Biochemist: The target is a DUF503 domain-containing protein from a Poribacteria bacterium, possibly just one domain of it. The binder is an antibody Fv, and each chain is numbered sequentially.

Target: MVVGICTLYLVLPSGSSLKEKRQVVNSIRDRIKSRYNVSIAEVDNHNSIRQITIGIACVSNSLGHARKIMSNIIEFVGQNYIYETFDYEVEII

Starting design: VH: DVQLQESGPSLVKPSQTLSLTCSVTGDSVEDGFSSWIRKFPGNRLEYMGYVLNPRRIIYNPSLKSRISITRDTSKNQYYLDLNSVTTEDTATYYCANGNPPYWGQGTLVTVSA VL: DIVLTQSPATLSVTPGNSVSLSCRASQSVFFFLHWYQQKSHESPRLLIKAATTLVSGIPSRFSGSGSGTDFTLSINSVETEDFGMYFCQQGGSRPRTFGGGTKLEIK

Predicted complex (target, then binder):
């Protein structure tokens, strides 16, 4: 058994509002949950207008499967949202 | 338009601490992705580290505990401190903003006795 | 650490001809691959961000392609001002790393 862990860090463009941030966070969470069997939540920077920190976890029997899930999520978010900065971290334990 | 300017000494003696300042105009350091990058003689580039926010500060493992990157949001500046320098730390030091980064003009720092 | 291998190390070209520069990552960096030009005594200049996006103000003869591990910078009809060093940089994994560079020089 392996556990895949992914943390996403986004910085929204200057001039964003907290309402716009909440919409982005909700969209990411809802679209990822509908596509992948993962646990997902905003895990830090809740009061920041521009910074989004999202934690994602999955359970798998395969390193390759866990990596593929996290890779697909990273690519999906990176290609479907507008941001100034995107950073991520992946760990398989 | 964002502008970055490095300042600090051009000559540092071995075993001393190299301290550089990056002054930022046109954007806020507290909202940005603040980094330091250096270019060695021979055109090798090294990403030294970055600060996204106070809880996410990432240093290149090659610099171990010698490096510190800090911010002063009231001055809109960020800083590099590199401890215990050797002649191998001679390089052009750039501050950079964002991911992908936009670069300052660079400052040559020579480490020599 | 993700190793970025740039090839060739040196590329000699006659102005007017087209060239392609390669950057290969030791593991996937998705689309987080950026290209820079650096001329002597200048700061690196961002040309292409996120593998394919041409930065505003960069001539359209520059283009980028690839994703994952294999990336290409293309220069269509090289001009004399294009000679210099070209670096790729991955911004997707820690630590951020650079390729060793390709020197583009006049043939």
């Amino acid at each position: 058994m392996v556990v895949g862990i992914c943390t996403l860090y986004l910085v929204l463009p200057s001039g964003s509002s907290l309402k716009e941030k909440r919409q982005v966070v909700n969209s990411i969470r809802d679209r990822i949950k509908s596509r992948y069997n993962v646990s997902i939540a905003e895990v830090d920077n809740h009061n920041s207008i521009r910074q989004i920190t999202i934690g994602i976890a999955c359970v798998s029997n395969s390193l390759g499967h866990a990596r593929k899930i996290m890779s697909n999520i990273i690519e999906f978010v990176g290609q479907n949202y507008i941001y100034e900065t995107f950073d991520y971290e992946v760990e398989i334990i | 338009d964002v502008q970055l300017q490095e300042s600090g000494p051009s000559l540092v003696k071995p075993s001393q601490t190299l301290s550089l300042t990056c002054s930022v105009t046109g954007d806020s350091v507290e909202d940005g992705f603040s980094s330091w990058i250096r270019k060695f003689p021979g055109n090798r580039l090294e990403y030294m580290g970055y600060v996204l926010n106070p809880r996410r500060i990432i240093y290149n493992p090659s610099l171990k505990s010698r490096i510190s990157i800090t911010r002063d949001t009231s001055k809109n500046q960020y800083y590099l401190d590199l401890n215990s320098v050797t002649t191998e730390d001679t390089a052009t030091y750039y501050c950079a903003n964002g991911n992908p980064p936009y670069w300052g003009q660079g400052t040559l720092v020579t480490v020599s006795a | 650490d993700i190793v970025l291998t740039q090839s060739p190390a040196t590329l000699s070209v006659t102005p007017g001809n087209s060239v392609s520069l390669s950057c290969r990552a030791s593991q996937s960096v998705f689309f987080f691959l950026h290209w820079y030009q650096q001329k002597s005594h200048e700061s690196p200049r961002l040309l292409i961000k996120a593998a394919t996006t041409l930065v505003s103000g960069i001539p359209s003869r520059f283009s980028g392609s690839g994703s994952g591990t294999d990336f290409t910078l293309s220069i269509n009809s090289v001009e004399t001002e294009d000679f210099g060093m070209y670096f790729c940089q991955q911004g997707g994994s820690r630590p951020r790393t650079f390729g060793g560079g390709t020197k583009l020089e006049i043939k």

What is the site like?

Structural biologist: It spans strands, loops and a helical surface. The stretch from Glu84 to Glu89 mixes acidic and aromatic side chains, with Tyr9, Arg50 and Gln51 also in the site and the helical part running from Ser71 to Gln79. All structures and binding effects here are computed, not measured. Binder residues carry VH or VL, and the rest are the target's.

Biochemist: Each trial edits the best design so far, the template. In CDR-H2, VH Arg56 packs against and hydrogen-bonds to Tyr9, and forms salt bridges with Asp87 and Glu89. Characterise the effect of VH R56E.

Structural biologist: Very unfavourable: predicted binding suffers badly. No reliable pose emerges, probably because a carboxylate repels the acids that arginine pairs with.

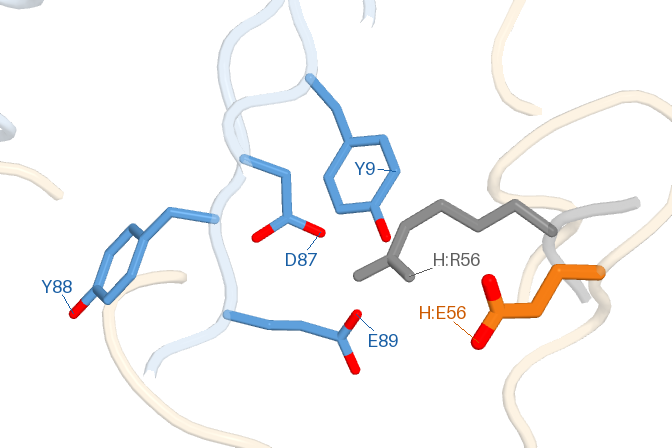
VH R56E beside Tyr9, Asp87, Tyr88 and Glu89, with the old side chain gray, the new one orange and target residues blue. Each close-up shows one of several predicted models, with close polar atoms joined by dashes; some don't hold up in repeat predictions, and the text doesn't count them.

Biochemist: VL Ser93, in CDR-L3, only grazes Tyr88. Is VL S93Y a gain-of-affinity edit?

Structural biologist: No, predicted affinity is about unchanged. The tyrosine finds no stable partner, so its ring seems to go unused.

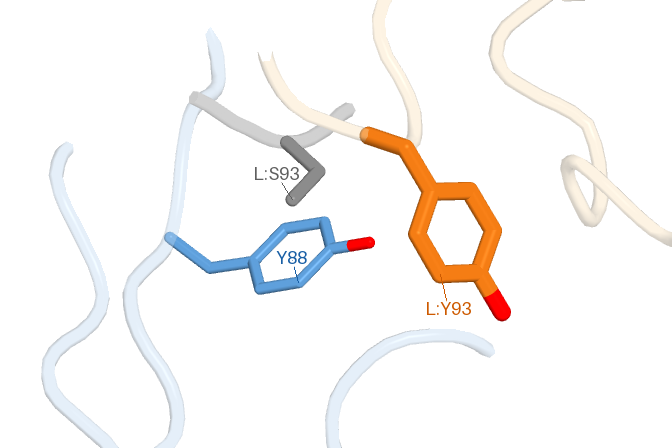
VL S93Y near Tyr88.

Biochemist: In the same loop, VL Arg96 forms a salt bridge with Asp87. Rate VL R96W.

Structural biologist: Beneficial, the predictions say, and it enters the template. Tryptophan packs against Asp87, while VH Phe33 stops doing so and VH Asp31 stops packing on Arg50. New backbone hydrogen bonds run from VH Asp31 and Gly32 to Gln51, and from VH Asn99 to Thr85. Perhaps the broad ring seats the Fv better, while other basic residues balance the acid.

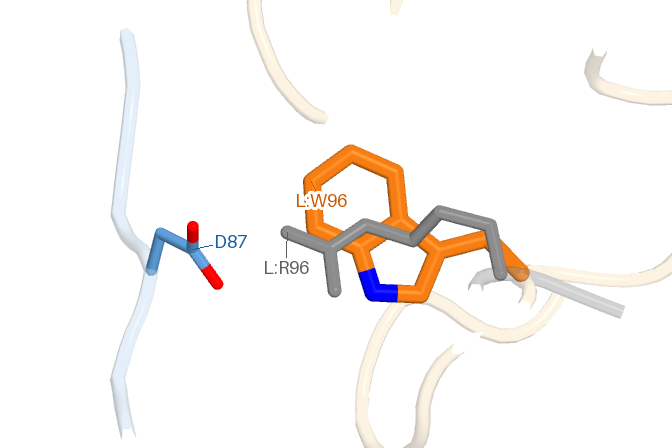
VL R96W beside Asp87.

Biochemist: VH Gly98, in CDR-H3, brushes Glu84 and Thr85. What is the effect of VH G98D?

Structural biologist: Neutral: modelled binding is essentially unaltered. Aspartate pairs with Arg50, packs against Glu84 and hydrogen-bonds to Thr85, but VH Asp31 and Leu52 lose contacts with Gln51. The gains and losses may cancel.

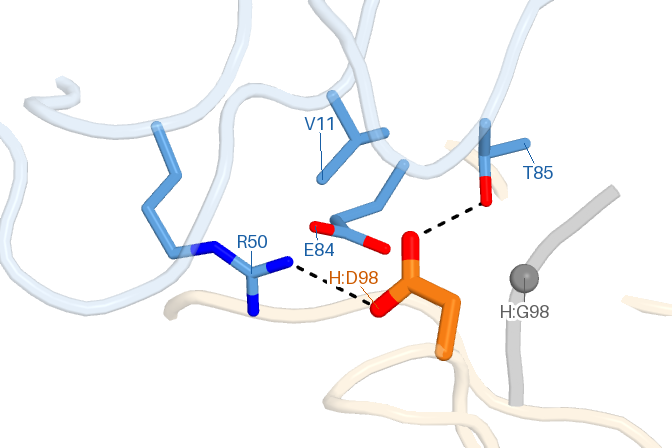
VH G98D among Val11, Arg50, Glu84 and Thr85.

Biochemist: VL Phe31, in CDR-L1, lies against Glu75, Gly78 and Gln79 on the helix. Does VL F31I gain affinity?

Structural biologist: No, computed affinity holds level. Isoleucine still covers Gly78 and Gln79, though not Glu75, so the ring looks dispensable. The template keeps phenylalanine.

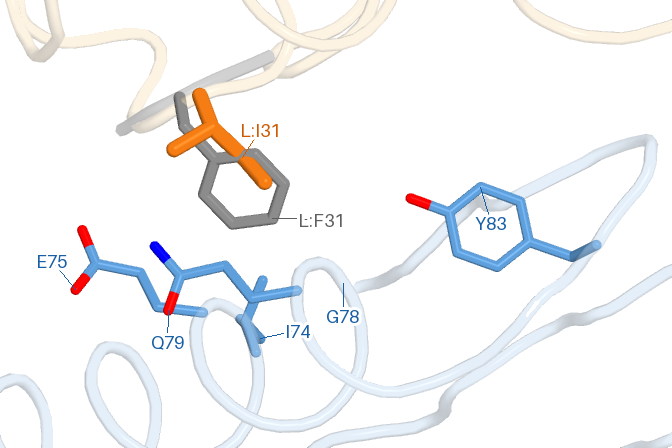
VL F31I with Ile74, Glu75, Gly78, Gln79 and Tyr83.

Biochemist: Its neighbour VL Phe32 packs against Ile74, Phe86 and Tyr88. Rate VL F32R.

Structural biologist: Harmful, by the predictions. Arginine makes a salt bridge with Glu75 and both packs against and hydrogen-bonds to Tyr88, but leaves Ile74 and Phe86. Several VH contacts with Gln51 also go. A new ion pair apparently cannot repay the loss of hydrophobic cover.

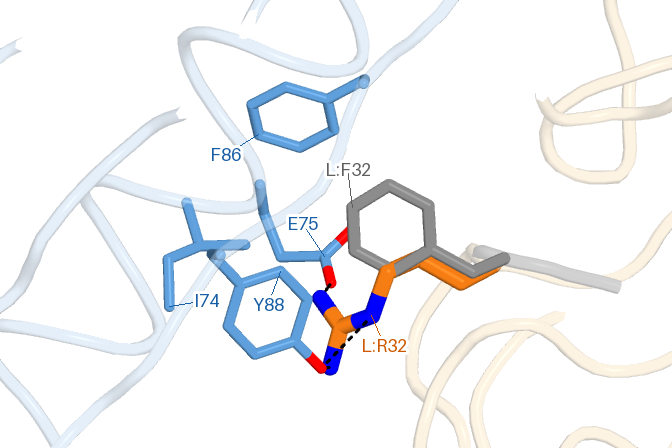
VL F32R with Ile74, Glu75, Phe86 and Tyr88.

Biochemist: VH Gly26, in CDR-H1, scarcely reaches Ser14. Characterise VH G26L.

Structural biologist: Neutral, with predicted binding much as before. Leucine is equally peripheral. VH Asp27 gains a hydrogen bond to Ser14, perhaps offsetting those that VH Asp31 and Gly32 lose to Gln51.

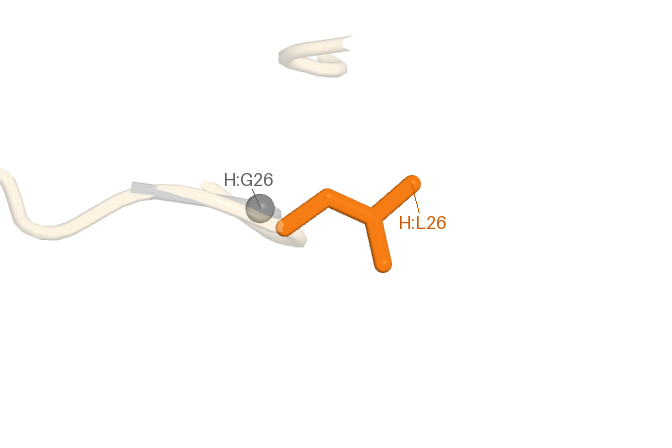
VH G26L, with no target residue close enough to draw.

Biochemist: The next trial combines VH G26S, D27I and P100H with VL F32S. VH Gly26 grazes Ser14, VH Asp27 pairs with Arg50 but lies near Glu84, VH Pro100 skims Glu84, and VL Phe32 covers its hydrophobic patch. Does affinity rise?

Structural biologist: No, predicted affinity drops sharply, and no dependable pose remains. Losing the VL Phe32 ring or the Arg50 salt bridge could contribute, but the edits cannot be separated.

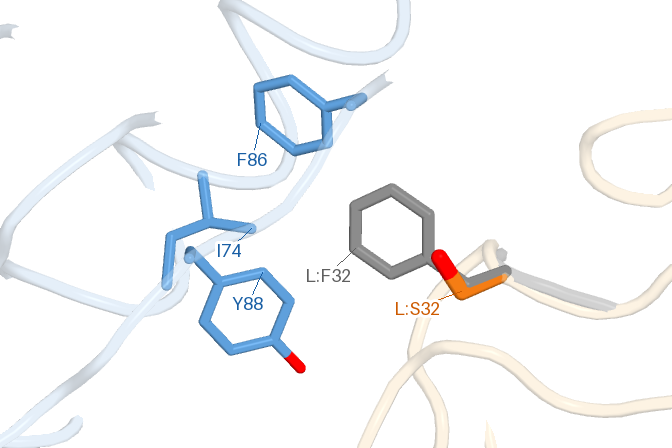
VL F32S with Ile74, Phe86 and Tyr88, the variant laid onto the template's pose.

Biochemist: VH Phe33, in CDR-H1, rests on Thr85. Rate VH F33L.

Structural biologist: Strongly beneficial in the predictions, and it joins the template. Leucine still rests on Thr85. VH Glu30 gains a backbone hydrogen bond to Gln51 as VH Gly32 loses its own, VH Asp31 packs against Arg50, and VH Arg55 against Asp44. The smaller side chain may let the loops settle, though contacts hardly explain so large a gain.

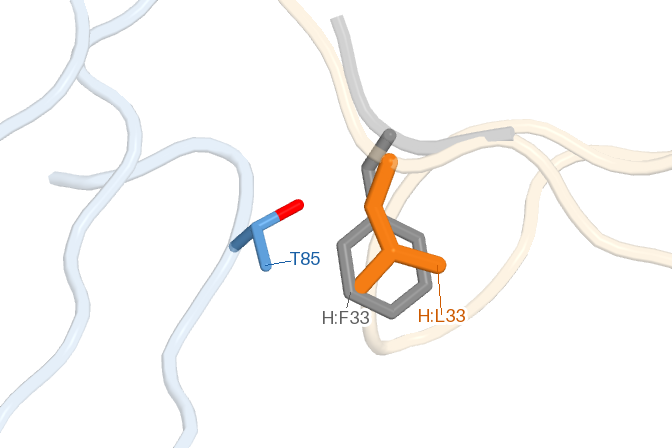
VH F33L beside Thr85.

Biochemist: VH Leu52, in CDR-H2, packs against Tyr9 and Gln51, and its backbone hydrogen-bonds to Gln51. What does VH L52N do?

Structural biologist: It is very unfavourable: modelled binding falls steeply. Asparagine merely brushes Tyr9 and Val11. VH Asp31 loses its bond to Gln51, and VH Arg55 loses packing on Asp44 and a hydrogen bond to Asn45. Leucine's nonpolar bulk probably anchors this region.

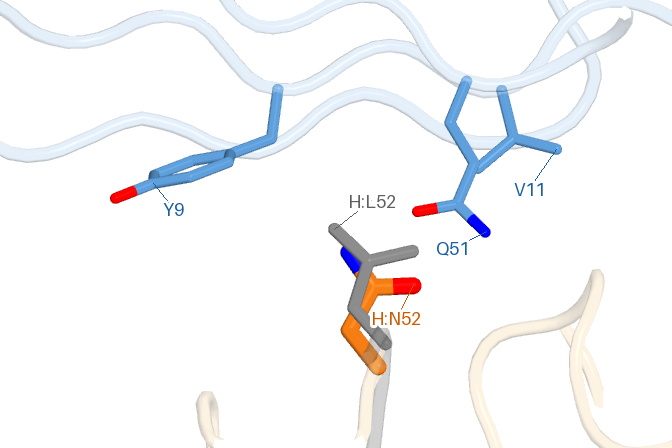
VH L52N with Tyr9, Val11 and Gln51.

Biochemist: Now VH Y50F and L52Q come with VL F32I and G92S. VH Tyr50 hydrogen-bonds to Asp87 and the VL Gly92 backbone to Tyr88, while VH Leu52 and VL Phe32 pack as before. Is this a gain in affinity?

Structural biologist: No, a large predicted loss. VH Phe50 lacks the hydroxyl for Asp87, VH Gln52 keeps Tyr9 but loses Gln51, and VL Ile32 misses Ile74. VL Ser92 adds a hydrogen bond to Tyr88. A polar residue replacing VH Leu52 is again suspect, but no edit is isolated.

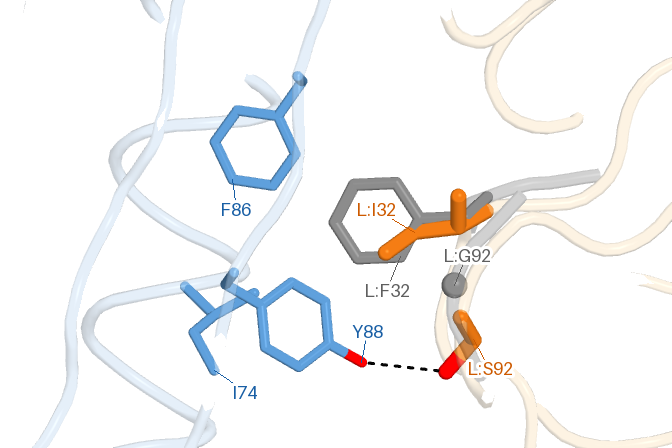
VL F32I and G92S with Ile74, Phe86 and Tyr88.

Biochemist: VL Phe31 still lies on Glu75, Gly78 and Gln79. Rate VL F31I on the current template.

Structural biologist: Most likely neutral for predicted binding. Isoleucine again keeps Gly78 and Gln79, and VL Phe30 picks up Tyr88. Either hydrophobic shape seems adequate.

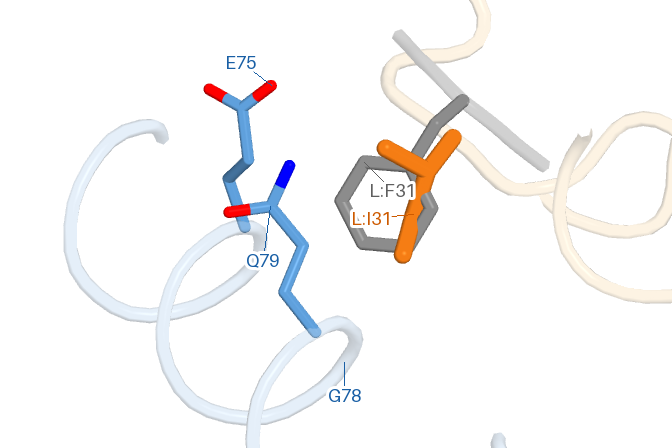
VL F31I with Glu75, Gly78 and Gln79.

Biochemist: Take VH E30D, G32A and L33R with VL G92H. The VH Glu30 backbone bonds to Gln51, VH Gly32 skims Val11, Arg50, Gln51 and Glu84, VH Leu33 rests on Thr85, and the VL Gly92 backbone bonds to Tyr88. Characterise their effect.

Structural biologist: Very unfavourable: predicted binding collapses, leaving no trustworthy pose. Enlarging the glycines or putting a charge against Thr85 might disrupt the fit, but the cause is unresolved.

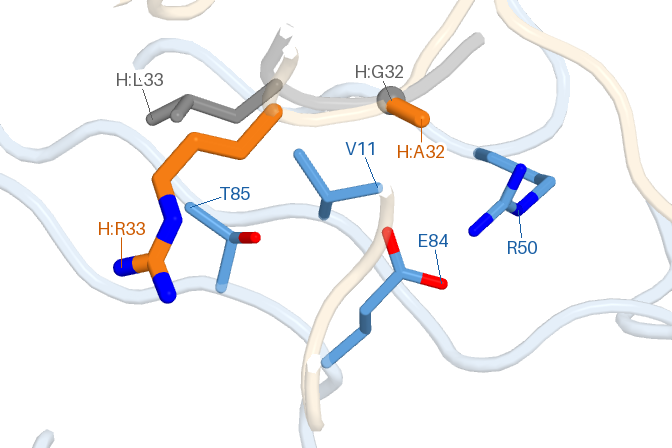
VH L33R and G32A with Val11, Arg50, Glu84 and Thr85, the variant laid onto the template's pose.

Biochemist: VL Phe30, in CDR-L1, packs against Ser71 and Glu75. Does VL F30L improve affinity?

Structural biologist: No, expected affinity stays about the same. Leucine lies on Ile74 and Glu75, apparently exchanging one part of the helix for another.

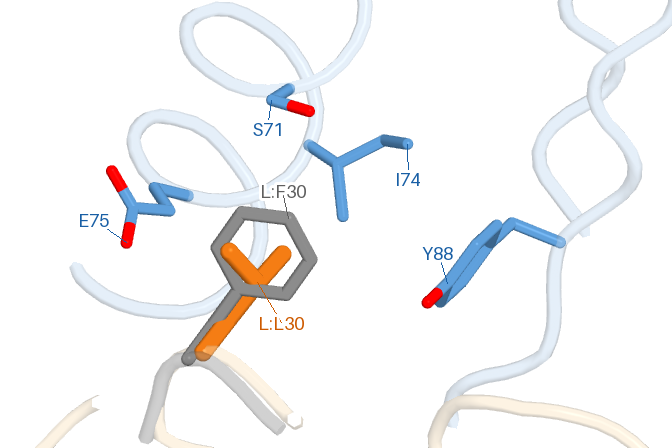
VL F30L with Ser71, Ile74, Glu75 and Tyr88.

Biochemist: VL Thr52, in CDR-L2, has no consistent contact with the target. Rate VL T52S.

Structural biologist: Neutral, as modelled. Serine makes none either, so the missing methyl probably goes unnoticed.

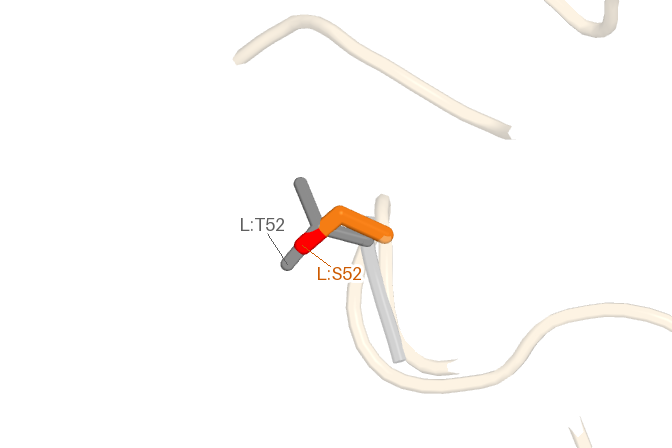
VL T52S, with no target residue near enough to show.

Biochemist: Consider VH E30L, Y50F, R56Y and G98Y together. VH Glu30 bonds to Gln51 through its backbone, VH Tyr50 bonds to Asp87, VH Arg56 engages Tyr9, Asp87 and Glu89, and VH Gly98 brushes Glu84 and Thr85. What is the effect?

Structural biologist: Very unfavourable: computed binding is far poorer, with no convincing pose. The set removes a charge and a hydroxyl facing Asp87, which may matter, though this trial cannot apportion blame.

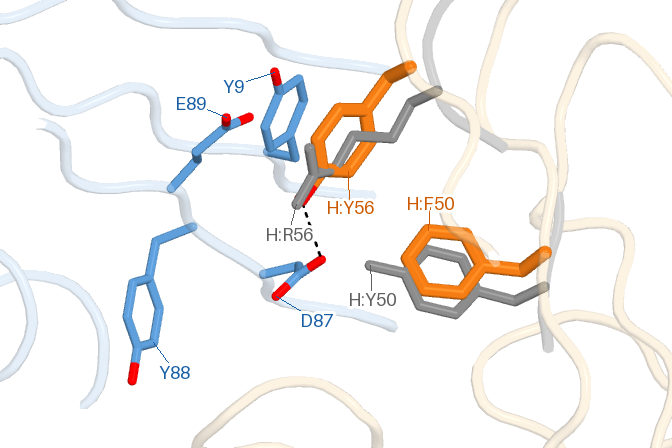
VH R56Y and Y50F with Tyr9, Asp87, Tyr88 and Glu89.

Biochemist: And VH R56Y alone, replacing the arginine that packs on Tyr9 and pairs with Asp87 and Glu89? Does that gain affinity?

Structural biologist: No, it greatly reduces predicted affinity. Tyrosine keeps the Tyr9 packing and hydrogen-bonds to Asp87, but the salt bridges are gone. Together with R56E, this suggests that positive charge is what counts here. This edit could by itself account for the previous trial.

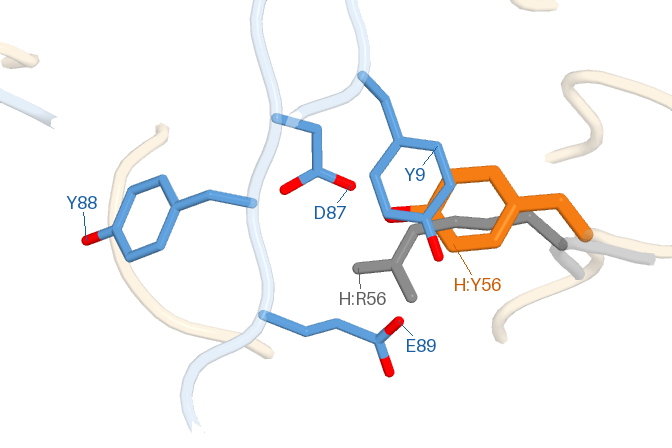
VH R56Y with Tyr9, Asp87, Tyr88 and Glu89.

Biochemist: Rate VL F30L, F31I, G91S and R94K together. The phenylalanines lie along the helix, VL Gly91 has no stable contact, and VL Arg94 pairs with Asp87 and Glu89 and bonds to the Tyr88 backbone.

Structural biologist: Beneficial in the predictions, so this becomes the template. VL Leu30 covers Ser71, Ile74 and Glu75, while VL Ile31 covers Glu75, Gly78 and Gln79. VL Ser91 grazes Tyr88, and VL Lys94 preserves arginine's interactions. VH Arg56 now packs against Glu89, and framework VL Lys49 bonds to the Tyr83 backbone. F30L and F31I are each neutral alone, so the gain may come from their pairing, the CDR-L3 edits or both.

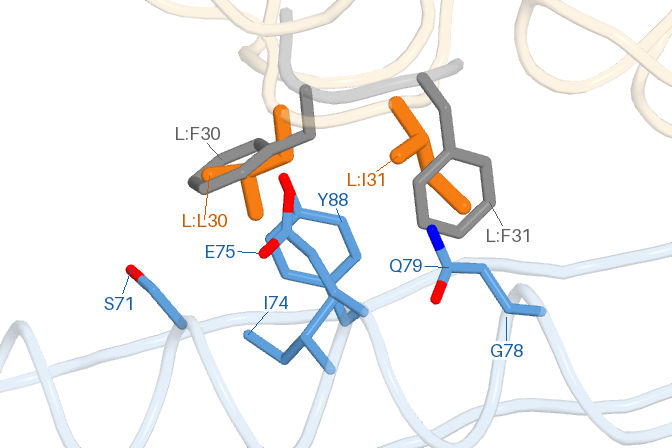
VL F30L and F31I with Ser71, Ile74, Glu75, Gly78, Gln79 and Tyr88.

Biochemist: Which design is best overall?

Structural biologist: That last one, carrying VH F33L and VL F30L, F31I, G91S, R94K and R96W. It is predicted to bind far better than the start, with a confidently modelled interface.

Final design: VH: DVQLQESGPSLVKPSQTLSLTCSVTGDSVEDGLSSWIRKFPGNRLEYMGYVLNPRRIIYNPSLKSRISITRDTSKNQYYLDLNSVTTEDTATYYCANGNPPYWGQGTLVTVSA VL: DIVLTQSPATLSVTPGNSVSLSCRASQSVLIFLHWYQQKSHESPRLLIKAATTLVSGIPSRFSGSGSGTDFTLSINSVETEDFGMYFCQQSGSKPWTFGGGTKLEIK

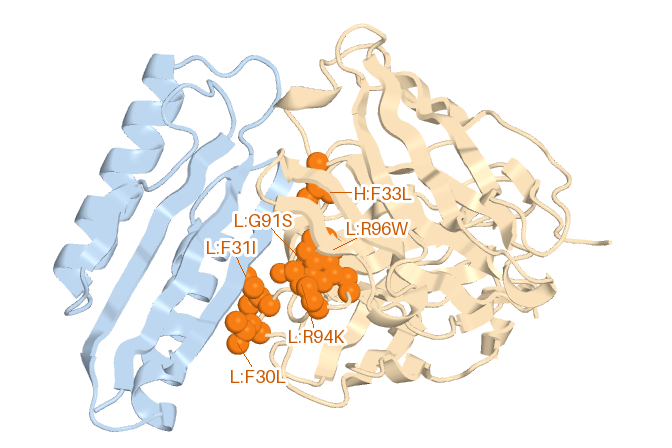
The whole final complex, with the target pale blue, the binder pale orange and side chains that differ from the start as orange spheres.

Biochemist: So what does this target want from a binder?

Structural biologist: The predictions favour positive charge facing Asp87 and Glu89, above all arginine at VH 56, with lysine or arginine at VL 94. Yet at VL 96 they prefer tryptophan packing to another salt bridge. They favour hydrophobic side chains elsewhere: leucine at VH 52 against Tyr9 and Gln51, leucine over phenylalanine at VH 33 against Thr85, and phenylalanine at VL 32 over Ile74, Phe86 and Tyr88. Along the helix, VL 30 and 31 accept aromatic or aliphatic residues.

The best model also keeps hydrogen bonds from VH Tyr50 to Asp87, from CDR-H1 and CDR-H2 to Gln51, from VH Asn99 to the Glu84–Phe86 stretch, and from the VL Gly92 backbone to Tyr88, though their individual worth is untested. The predictions argue against removing the positive charge at VH 56 or making VH 52 or VL 32 polar, and they give no reward for extra bulk at peripheral positions such as VH 26 and VL 93.